The starting design was a 113-residue nanobody, modelled with all three CDR loops against a helical, largely acidic face of its target, a ferritin-like domain-containing protein.

Target sequence: MNTQKISDRMKQSPLHQLFVEEIQDIYWAEKHLLKALPKMAEAATSTELRKAFEDHLDITQIHVERLERVFASLDEKAETKTCEALKGLIREADEIIDDTEEGTMVRDCGLILAAQKVEHYEIATYGTLRTLAAIMGHKEAQELLQATLDEEHSADVELTQVAMSFVNEEAMSER

Starting nanobody: DVQLVESGGGLVQPGGSLRLSCAASESIFDIYIMAWYRQGPGEQRELVAVIFPAGRTKYADSVKGRFTISRDNAKNMVYLLMSNLRPEDTAVYYCNRKYGGPWGQGTQVTVSS

The predicted pose of the binder on its target:
């Protein structure tokens, strides 16, 4: 079956245009996460959390590369569109670092909160985009987006596990 | 939904070598980060090695320098070459996507004299 060319009629459809704009939005977000994750890893107190951020940095590089393949599969340029939601979430993560003491588990609790907000934003975004790709018959885009969606779900579960493994209890004992 | 079948385990003496294989039922390796895990008796499953779509690798400290992960995307295969095996490497070894997927049966590796 032939899956490569996007018709001129499809490219003019409002749904396809929305889809491309939202891909541009999440592309901006993923690229900016590449900058934010090292800072969060450096700020983390616990070894478990730092490793989680470092592992997620590696995965985020793959998510960026998959989005570039998504653009190519649609015959679209790989361009960004500022993601105001992620920009705000990154600012909130920076505020947690500024407002907590280095070396505390309270900081780690705040960083987990900020990171899980990002994961749920990405889960919502990739879930919708995967579904739109399926509806429009963008099969390669659908598969690429599904792979990233699954990985964002797993990252969220991992952060919950780190939070439950004594980080929150240790933060409670800090005065 | 990818099914993964591990093979190549067995009994080896300390210092020996073994090559594990992981075959996928469908051609999806080229978009996934793949990994080998292991689980010893009464232990939690632990990450052993990771391989990225383009071939970059990472290893647990306990196996670094002794184990090599590789992939053949054309054949939908992931491999783990284990050398200089130690008794503490005894475990059931599993192949999976780094993030998610159901676990297979695994393949038993036993290192003893």
């Amino acid at each position: 079956m032939n899956t490569q060319k996007i018709s001129d009629r499809m490219k003019q459809s409002p749904l396809h245009q929305l889809f491309v704009e939202e891909i541009q939005d999440i592309y901006w977000a993923e690229k900016h996460l590449l900058k934010a994750l090292p800072k969060m890893a450096e700020a983390a107190t616990s070894t478990e959390l730092r490793k989680a951020f470092e592992d997620h940095l590696d995965i985020t590089q793959i998510h960026v590369e998959r989005l570039e393949r998504v653009f190519a599969s649609l015959d679209e340029k790989a361009e960004t569109k500022t993601c105001e939601a992620l920009k705000g979430l990154i600012r909130e993560a920076d505020e947690i670092i500024d407002d907590t003491e280095e070396g505390t588990m309270v900081r780690d609790c705040g960083l987990i909160l900020a990171a899980q907000k990002v994961e749920h934003y990405e889960i919502a975004t990739y879930g919708t985009l995967r579904t739109l790709a399926a509806i429009m018959g963008h099969k390669e885009a659908q598969e690429l987006l599904q792979a990233t969606l699954d990985e964002e779900h797993s990252a969220d579960v991992e952060l919950t596990q780190v939070a439950m493994s004594f980080v929150n209890e240790e933060a409670m004992s800090e005065r | 939904d990818v099914q993964l079948v591990e093979s190549g385990g067995g009994l080896v003496q300390p210092g020996g070598s073994l090559r594990l294989s992981c075959a996928a039922s469908e051609s999806i390796f080229d978009i996934y980060i793949m990994a080998w895990y292991r689980q010893g008796p009464g232990e939690q499953r632990e990450l052993v090695a990771v391989i990225f779509p383009a071939g970059r690798t990472k290893y647990a400290d306990s196996v670094k320098g002794r184990f090599t992960i590789s992939r053949d995307n054309a054949k939908n295969m992931v491999y783990l070459l284990m050398s200089n095996l130690r008794p503490e490497d005894t475990a059931v070894y599993y192949c999976n996507r780094k993030y998610g997927g159901p676990w297979g049966q695994g393949t038993q590796v036993t290192v003893s004299s």

All structures and binding outcomes here were computed predictions, and none was measured. Residues were numbered sequentially along each chain, not by an antibody scheme.

In the binder's CDR1, Asp30 formed a salt bridge with target Arg69, while Ile31 made a backbone hydrogen bond to target Arg66 and rested on target Leu144. Binder Tyr32 lay against target Ala147, and binder Ile33 against target Ile59 and Ile62. In CDR2, Phe52 covered target Asp58 and Ile62, Pro53 touched that same isoleucine, and Arg56 and Lys58 each paired with target Asp58. In CDR3, Arg97 bridged to target Asp150, and Tyr99 lay across target Ile59, Glu151 and Ser154.

Trial 1 was D30T+I31V, which seemed to hurt predicted binding badly. The model could no longer place the nanobody with confidence. Threonine lacked the charge that binder Asp30 had offered target Arg69, and valine had less reach than isoleucine toward target Leu144. Either loss could have mattered, and the trial did not separate them.

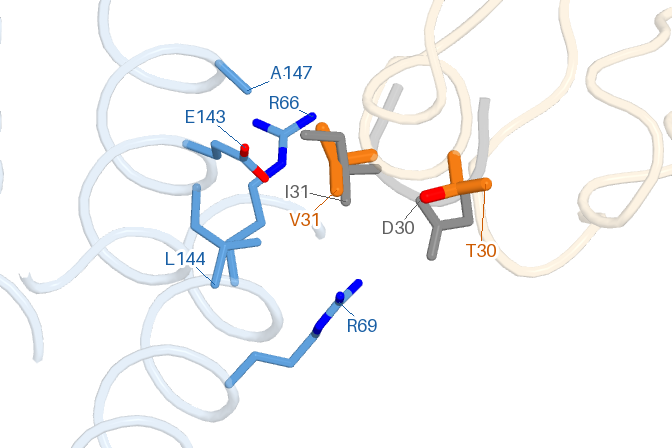
D30T+I31V near target Arg66, Arg69 and Leu144, with old side chains in gray, new ones in orange and target residues in blue. Here and below, any dashes link polar atoms that lie close in one sampled model; a bond that most other predictions lack is treated as absent in the text.

Trial 2, Y99R, was expected to come out far behind the baseline if tested. Binder Tyr99 had spanned target Ile59, Glu151 and Ser154, and with arginine no reliable pose emerged. A positive charge near acidic residues was apparently a poor substitute for the packing that the ring supplied.

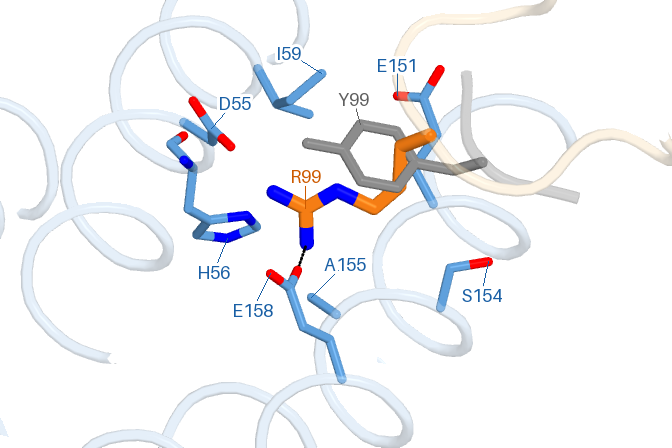
Y99R beside target Ile59, Glu151, Ser154 and Glu158.

In trial 3, the model said R56D left the interface about as strong as before, and the baseline was kept. Aspartate gave up the salt bridge to target Asp58 and found no lasting partner, while binder Phe52 lost touch with target Ile62. That salt bridge therefore looked dispensable, perhaps because binder Lys58 could serve the same acid.

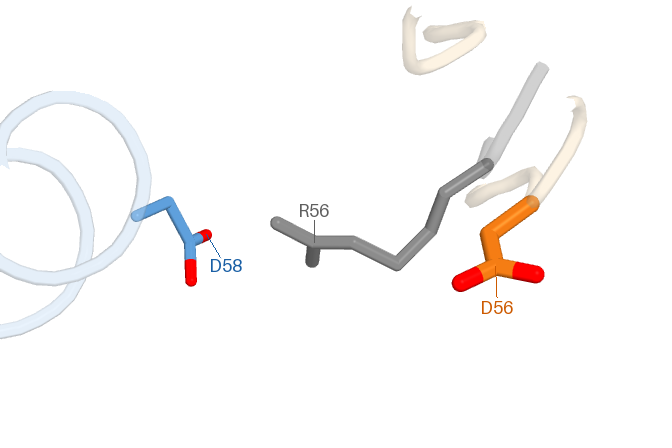
R56D with target Asp58.

Trial 4 put I31L+I33M on the target: a probable impairment of modelled binding. The binder's isoleucines had contacted target Arg66, Leu144, Ile59 and Ile62, but the variant's placement was uncertain. Both replacements were hydrophobic yet lacked isoleucine's branch next to the backbone, which suggested that shape mattered at one or both sites.

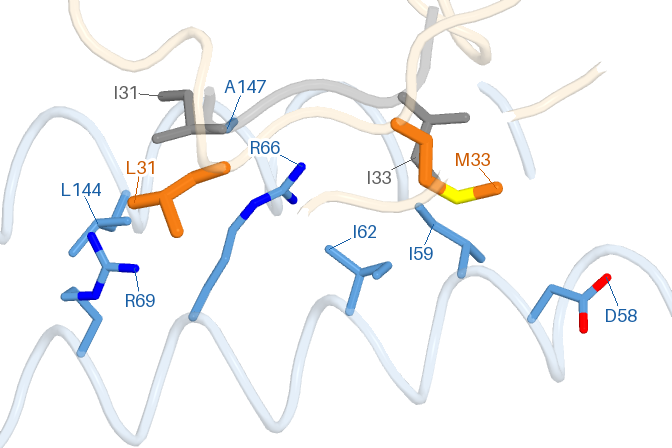
I31L+I33M among target Ile59, Ile62, Arg66 and Leu144.

Trial 5 was R56M+Y99V, which seemed to help predicted binding and became the baseline. Binder Met56 lay against target Asp58 in place of the old salt bridge. Binder Val99 sat on target Asp150 and Glu151, where tyrosine had reached Ile59, Glu151 and Ser154, and binder Ile33 let go of target Ile59. A compact valine may have fitted closer to the helix, or methionine may have packed usefully, but neither mutation was tried alone.

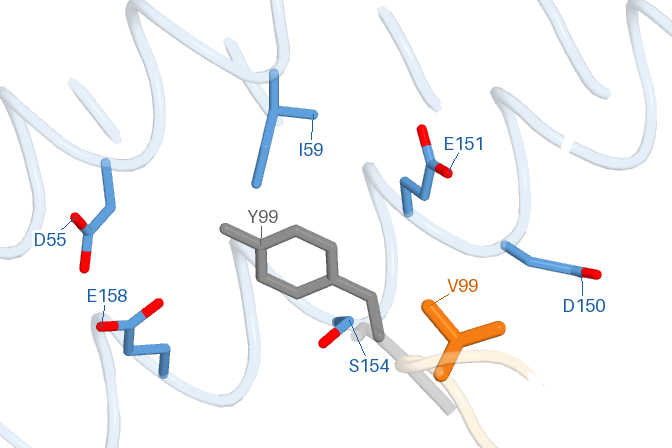
Y99V with target Ile59, Asp150, Glu151 and Ser154.

Trial 6, M56H, was predicted to finish far behind the new baseline. Methionine had leaned on target Asp58, whereas histidine yielded no dependable pose. Its rigid ring may have fitted poorly where flexible chains and a small aspartate had been accepted, though the contacts did not explain so large a drop.

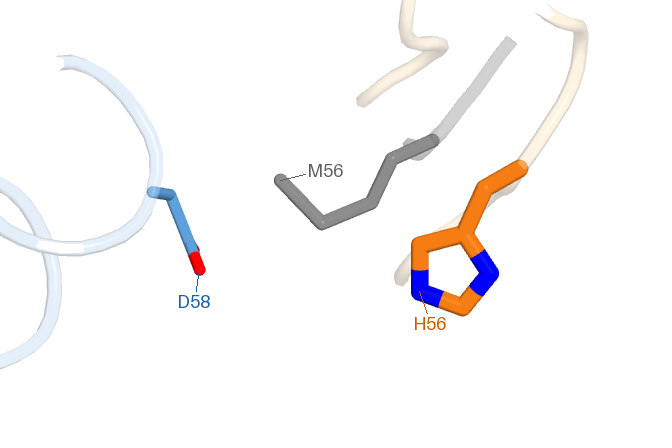
M56H next to target Asp58.

In trial 7, the model said I33V greatly weakened the interface. Binder Ile33 had rested on target Ile62, and the valine variant could not be docked convincingly. Valine keeps the branching but is a carbon shorter, so this hydrophobic contact probably needed isoleucine's full reach.

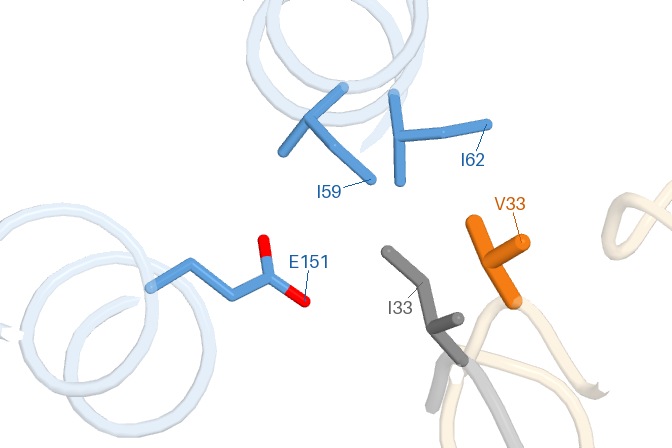
I33V facing target Ile59, Ile62 and Glu151.

Trial 8 set F52R+M56K against the target: a probable large loss in computed binding. Both new side chains could in principle have paired with target Asp58, yet no trustworthy pose appeared. Removing the binder's aromatic cover from target Ile62 was a plausible cause, although the loss of binder Met56 could also have contributed.

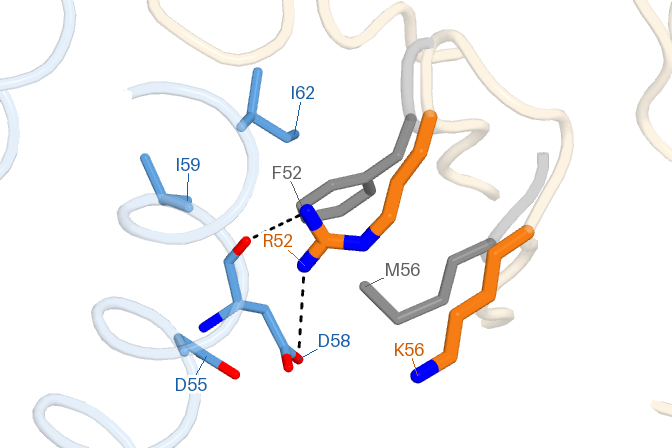
F52R+M56K near target Asp55, Asp58, Ile59 and Ile62.

Trial 9 was I33M+F52L, which appeared to damage predicted binding severely. Binder Ile33 and Phe52 had converged on target Ile62, with the ring also touching target Asp58, and the variant had no settled placement. As with the earlier pair containing I33M, staying hydrophobic was not enough, although methionine's own share remained unknown.

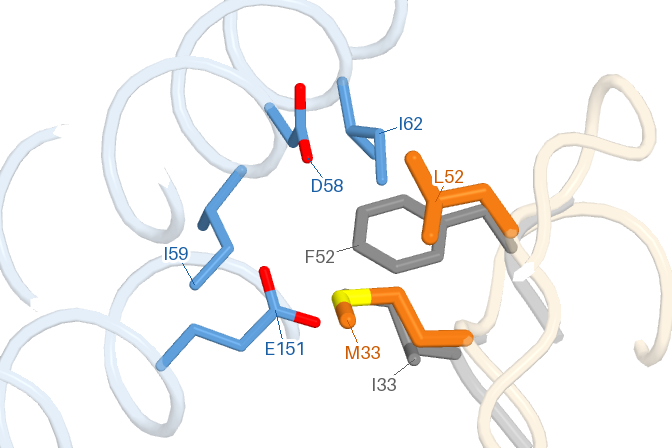
I33M+F52L around target Asp58, Ile59 and Ile62.

Trial 10, I33P+K58I, was expected to trail the baseline by a wide margin. Binder Lys58 had formed salt bridges with target Asp55 and Asp58, which isoleucine could not do. Proline may also have bent the binder's backbone or fallen short of target Ile62. The pose was too uncertain to distinguish these possibilities.

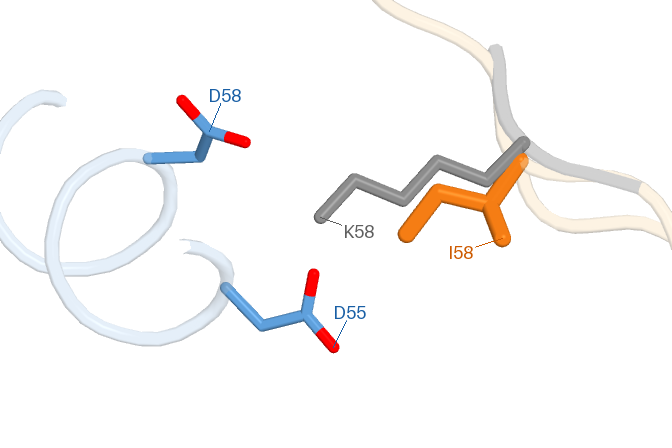
K58I with target Asp55 and Asp58, the variant laid onto the earlier design's pose.

In trial 11, the model said V99R sharply weakened the interface. Binder Val99 had nestled against target Asp150 and Glu151, and arginine gave no credible pose despite its complementary charge. Arginine had now failed in place of both tyrosine and valine, suggesting that this site wanted uncharged packing more than a long, charged chain.

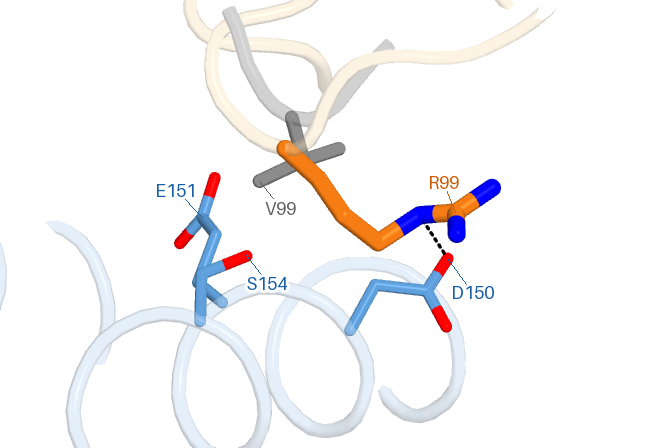
V99R alongside target Asp150, Glu151 and Ser154.

Trial 12 tried I28L+V99K on the target: a probable impairment, by prediction. Binder Leu28 touched target Glu143 as isoleucine had, but the nanobody shifted. Its Lys99 left target Asp150 and Glu151 for Ile59 and Ser154 and bridged to target Glu158. Target Asp58 gained a contact with binder Ile33 and a salt bridge with binder Lys98. The new charge pairs apparently did not repay the rearrangement, which could not be assigned to either mutation alone.

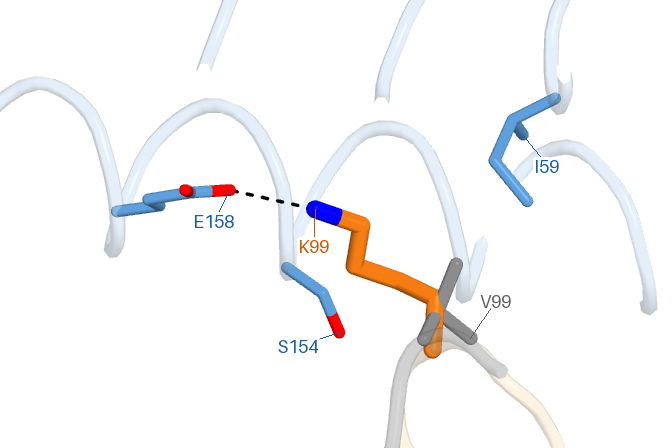
V99K with target Ile59, Ser154 and Glu158, the old binder laid onto the new pose.

Trial 13 was P53V, which seemed very harmful to modelled binding. Binder Pro53 had sat against target Ile62, and valine left the complex poorly defined. Since valine could also offer a nonpolar surface, proline's particular shape or its restraint of the CDR2 backbone was probably what counted.

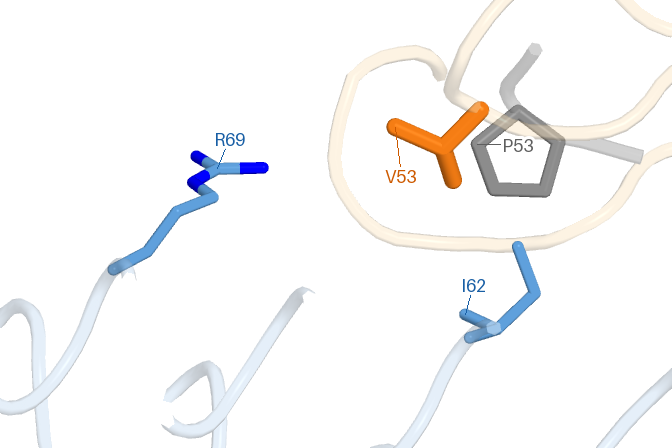
P53V near target Ile62 and Arg69.

Trial 14, I28Y, was expected to come out far ahead of the baseline if tested, and it was carried forward with R56M+Y99V. Binder Ile28 had touched only target Glu143, while tyrosine reached Glu140 as well. Target Glu143 also gained packing from binder Ile31 and a hydrogen bond from binder Tyr32. The broad ring plausibly lay along the glutamates' carbon chains and seated the rest of CDR1 more snugly.

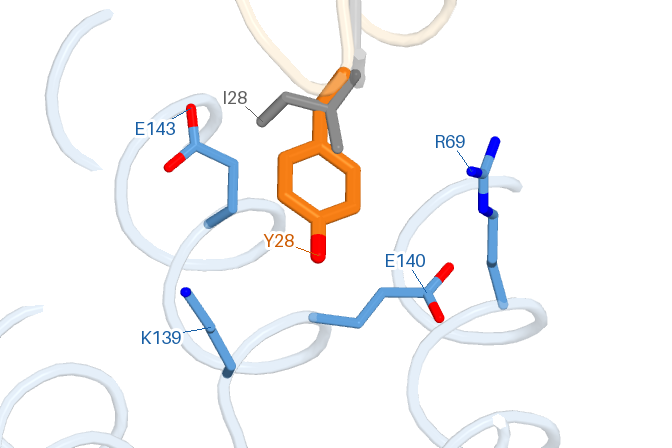
I28Y with target Arg69, Lys139, Glu140 and Glu143.

In trial 15, the model said Y28R left the interface far weaker. Arginine formed salt bridges with target Glu140 and Glu143 but came close to the like charge of target Arg69. Binder Ile31 and Tyr32 lost target Glu143, and binder Phe52 lost target Ile59. New contacts from binder Ile33, Lys98 and Val99 to target Ile62, Asp55 and Ile59, respectively, did not compensate. Repulsion and the missing ring likely outweighed the added charge pairs.

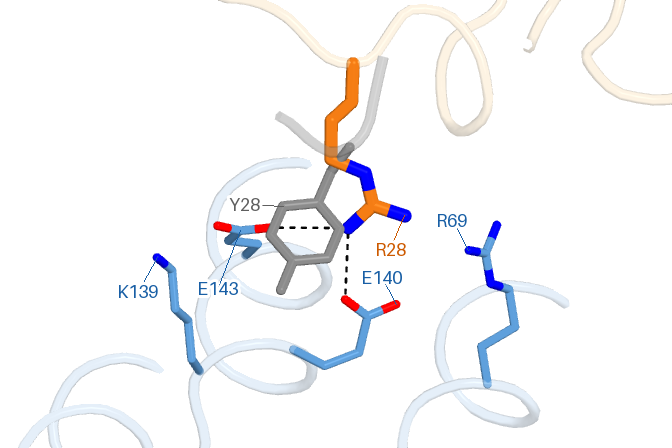
Y28R with target Arg69, Lys139, Glu140 and Glu143.

Trial 16 put P53D on the target: a probable steep decline in predicted binding. No clear pose replaced the one in which binder Pro53 met target Ile62. A carboxylate would suit that nonpolar neighbour poorly, but valine had failed too, so the loss of proline itself was the simpler inference.

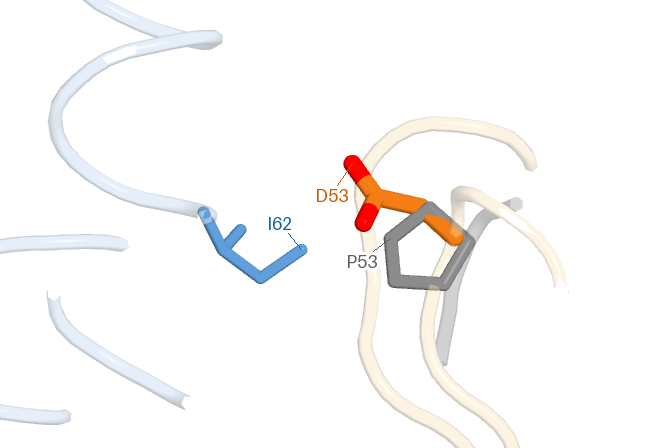
P53D beside target Ile62.

Trial 17 was Y32V+V99I, which seemed to cost a great deal of predicted binding and left the nanobody's position unresolved. Binder Tyr32 had hydrogen-bonded to target Glu143 and covered Ala147, and valine offered neither its hydroxyl nor its reach. Isoleucine may also have crowded the spot where binder Val99 met target Asp150, Glu151 and Ser154. The two effects were not separated.

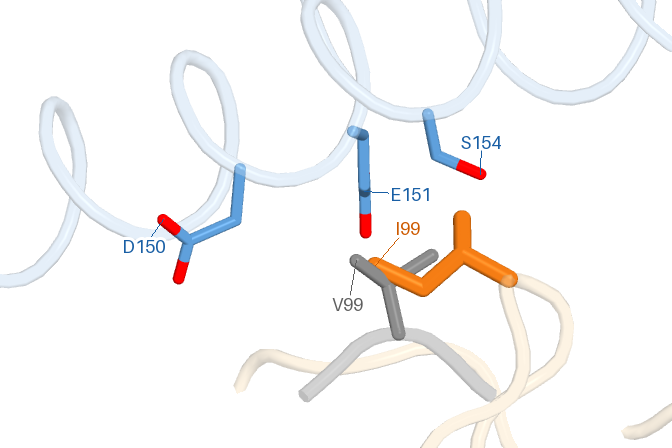
V99I against target Asp150, Glu151 and Ser154.

The best design overall was I28Y+R56M+Y99V. It was predicted to bind far better than the starting nanobody, with moderate confidence in the modelled interface.

Final nanobody: DVQLVESGGGLVQPGGSLRLSCAASESYFDIYIMAWYRQGPGEQRELVAVIFPAGMTKYADSVKGRFTISRDNAKNMVYLLMSNLRPEDTAVYYCNRKVGGPWGQGTQVTVSS

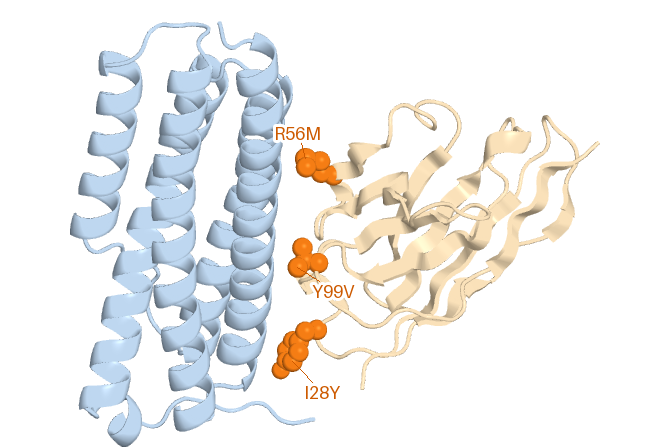
The whole final complex, with the target in pale blue, the binder in pale orange and the side chains changed by I28Y+R56M+Y99V as orange spheres.

The predictions favored a binder that met this acidic face with well-fitted, mostly uncharged side chains. The clearest gain was tyrosine at binder position 28, over target Glu140 and Glu143. Around target Ile59 and Ile62, single mutations supported a full-length isoleucine at binder position 33 and proline at 53. Flexible Met56 on target Asp58 and compact Val99 on target Asp150, Glu151 and Ser154 were favored as a pair. The binder's hydrophobic Ile31, aromatic Tyr32 and Phe52, and salt-bridging Asp30 and Lys58 also looked worth keeping, though each was changed only alongside another residue.

The predictions argued against arginine at binder positions 28 and 99, however inviting the nearby acids looked, and against histidine at 56. They also disfavored shortening or reshaping the binder's side chains over target Ile59 and Ile62, even when the replacement stayed hydrophobic.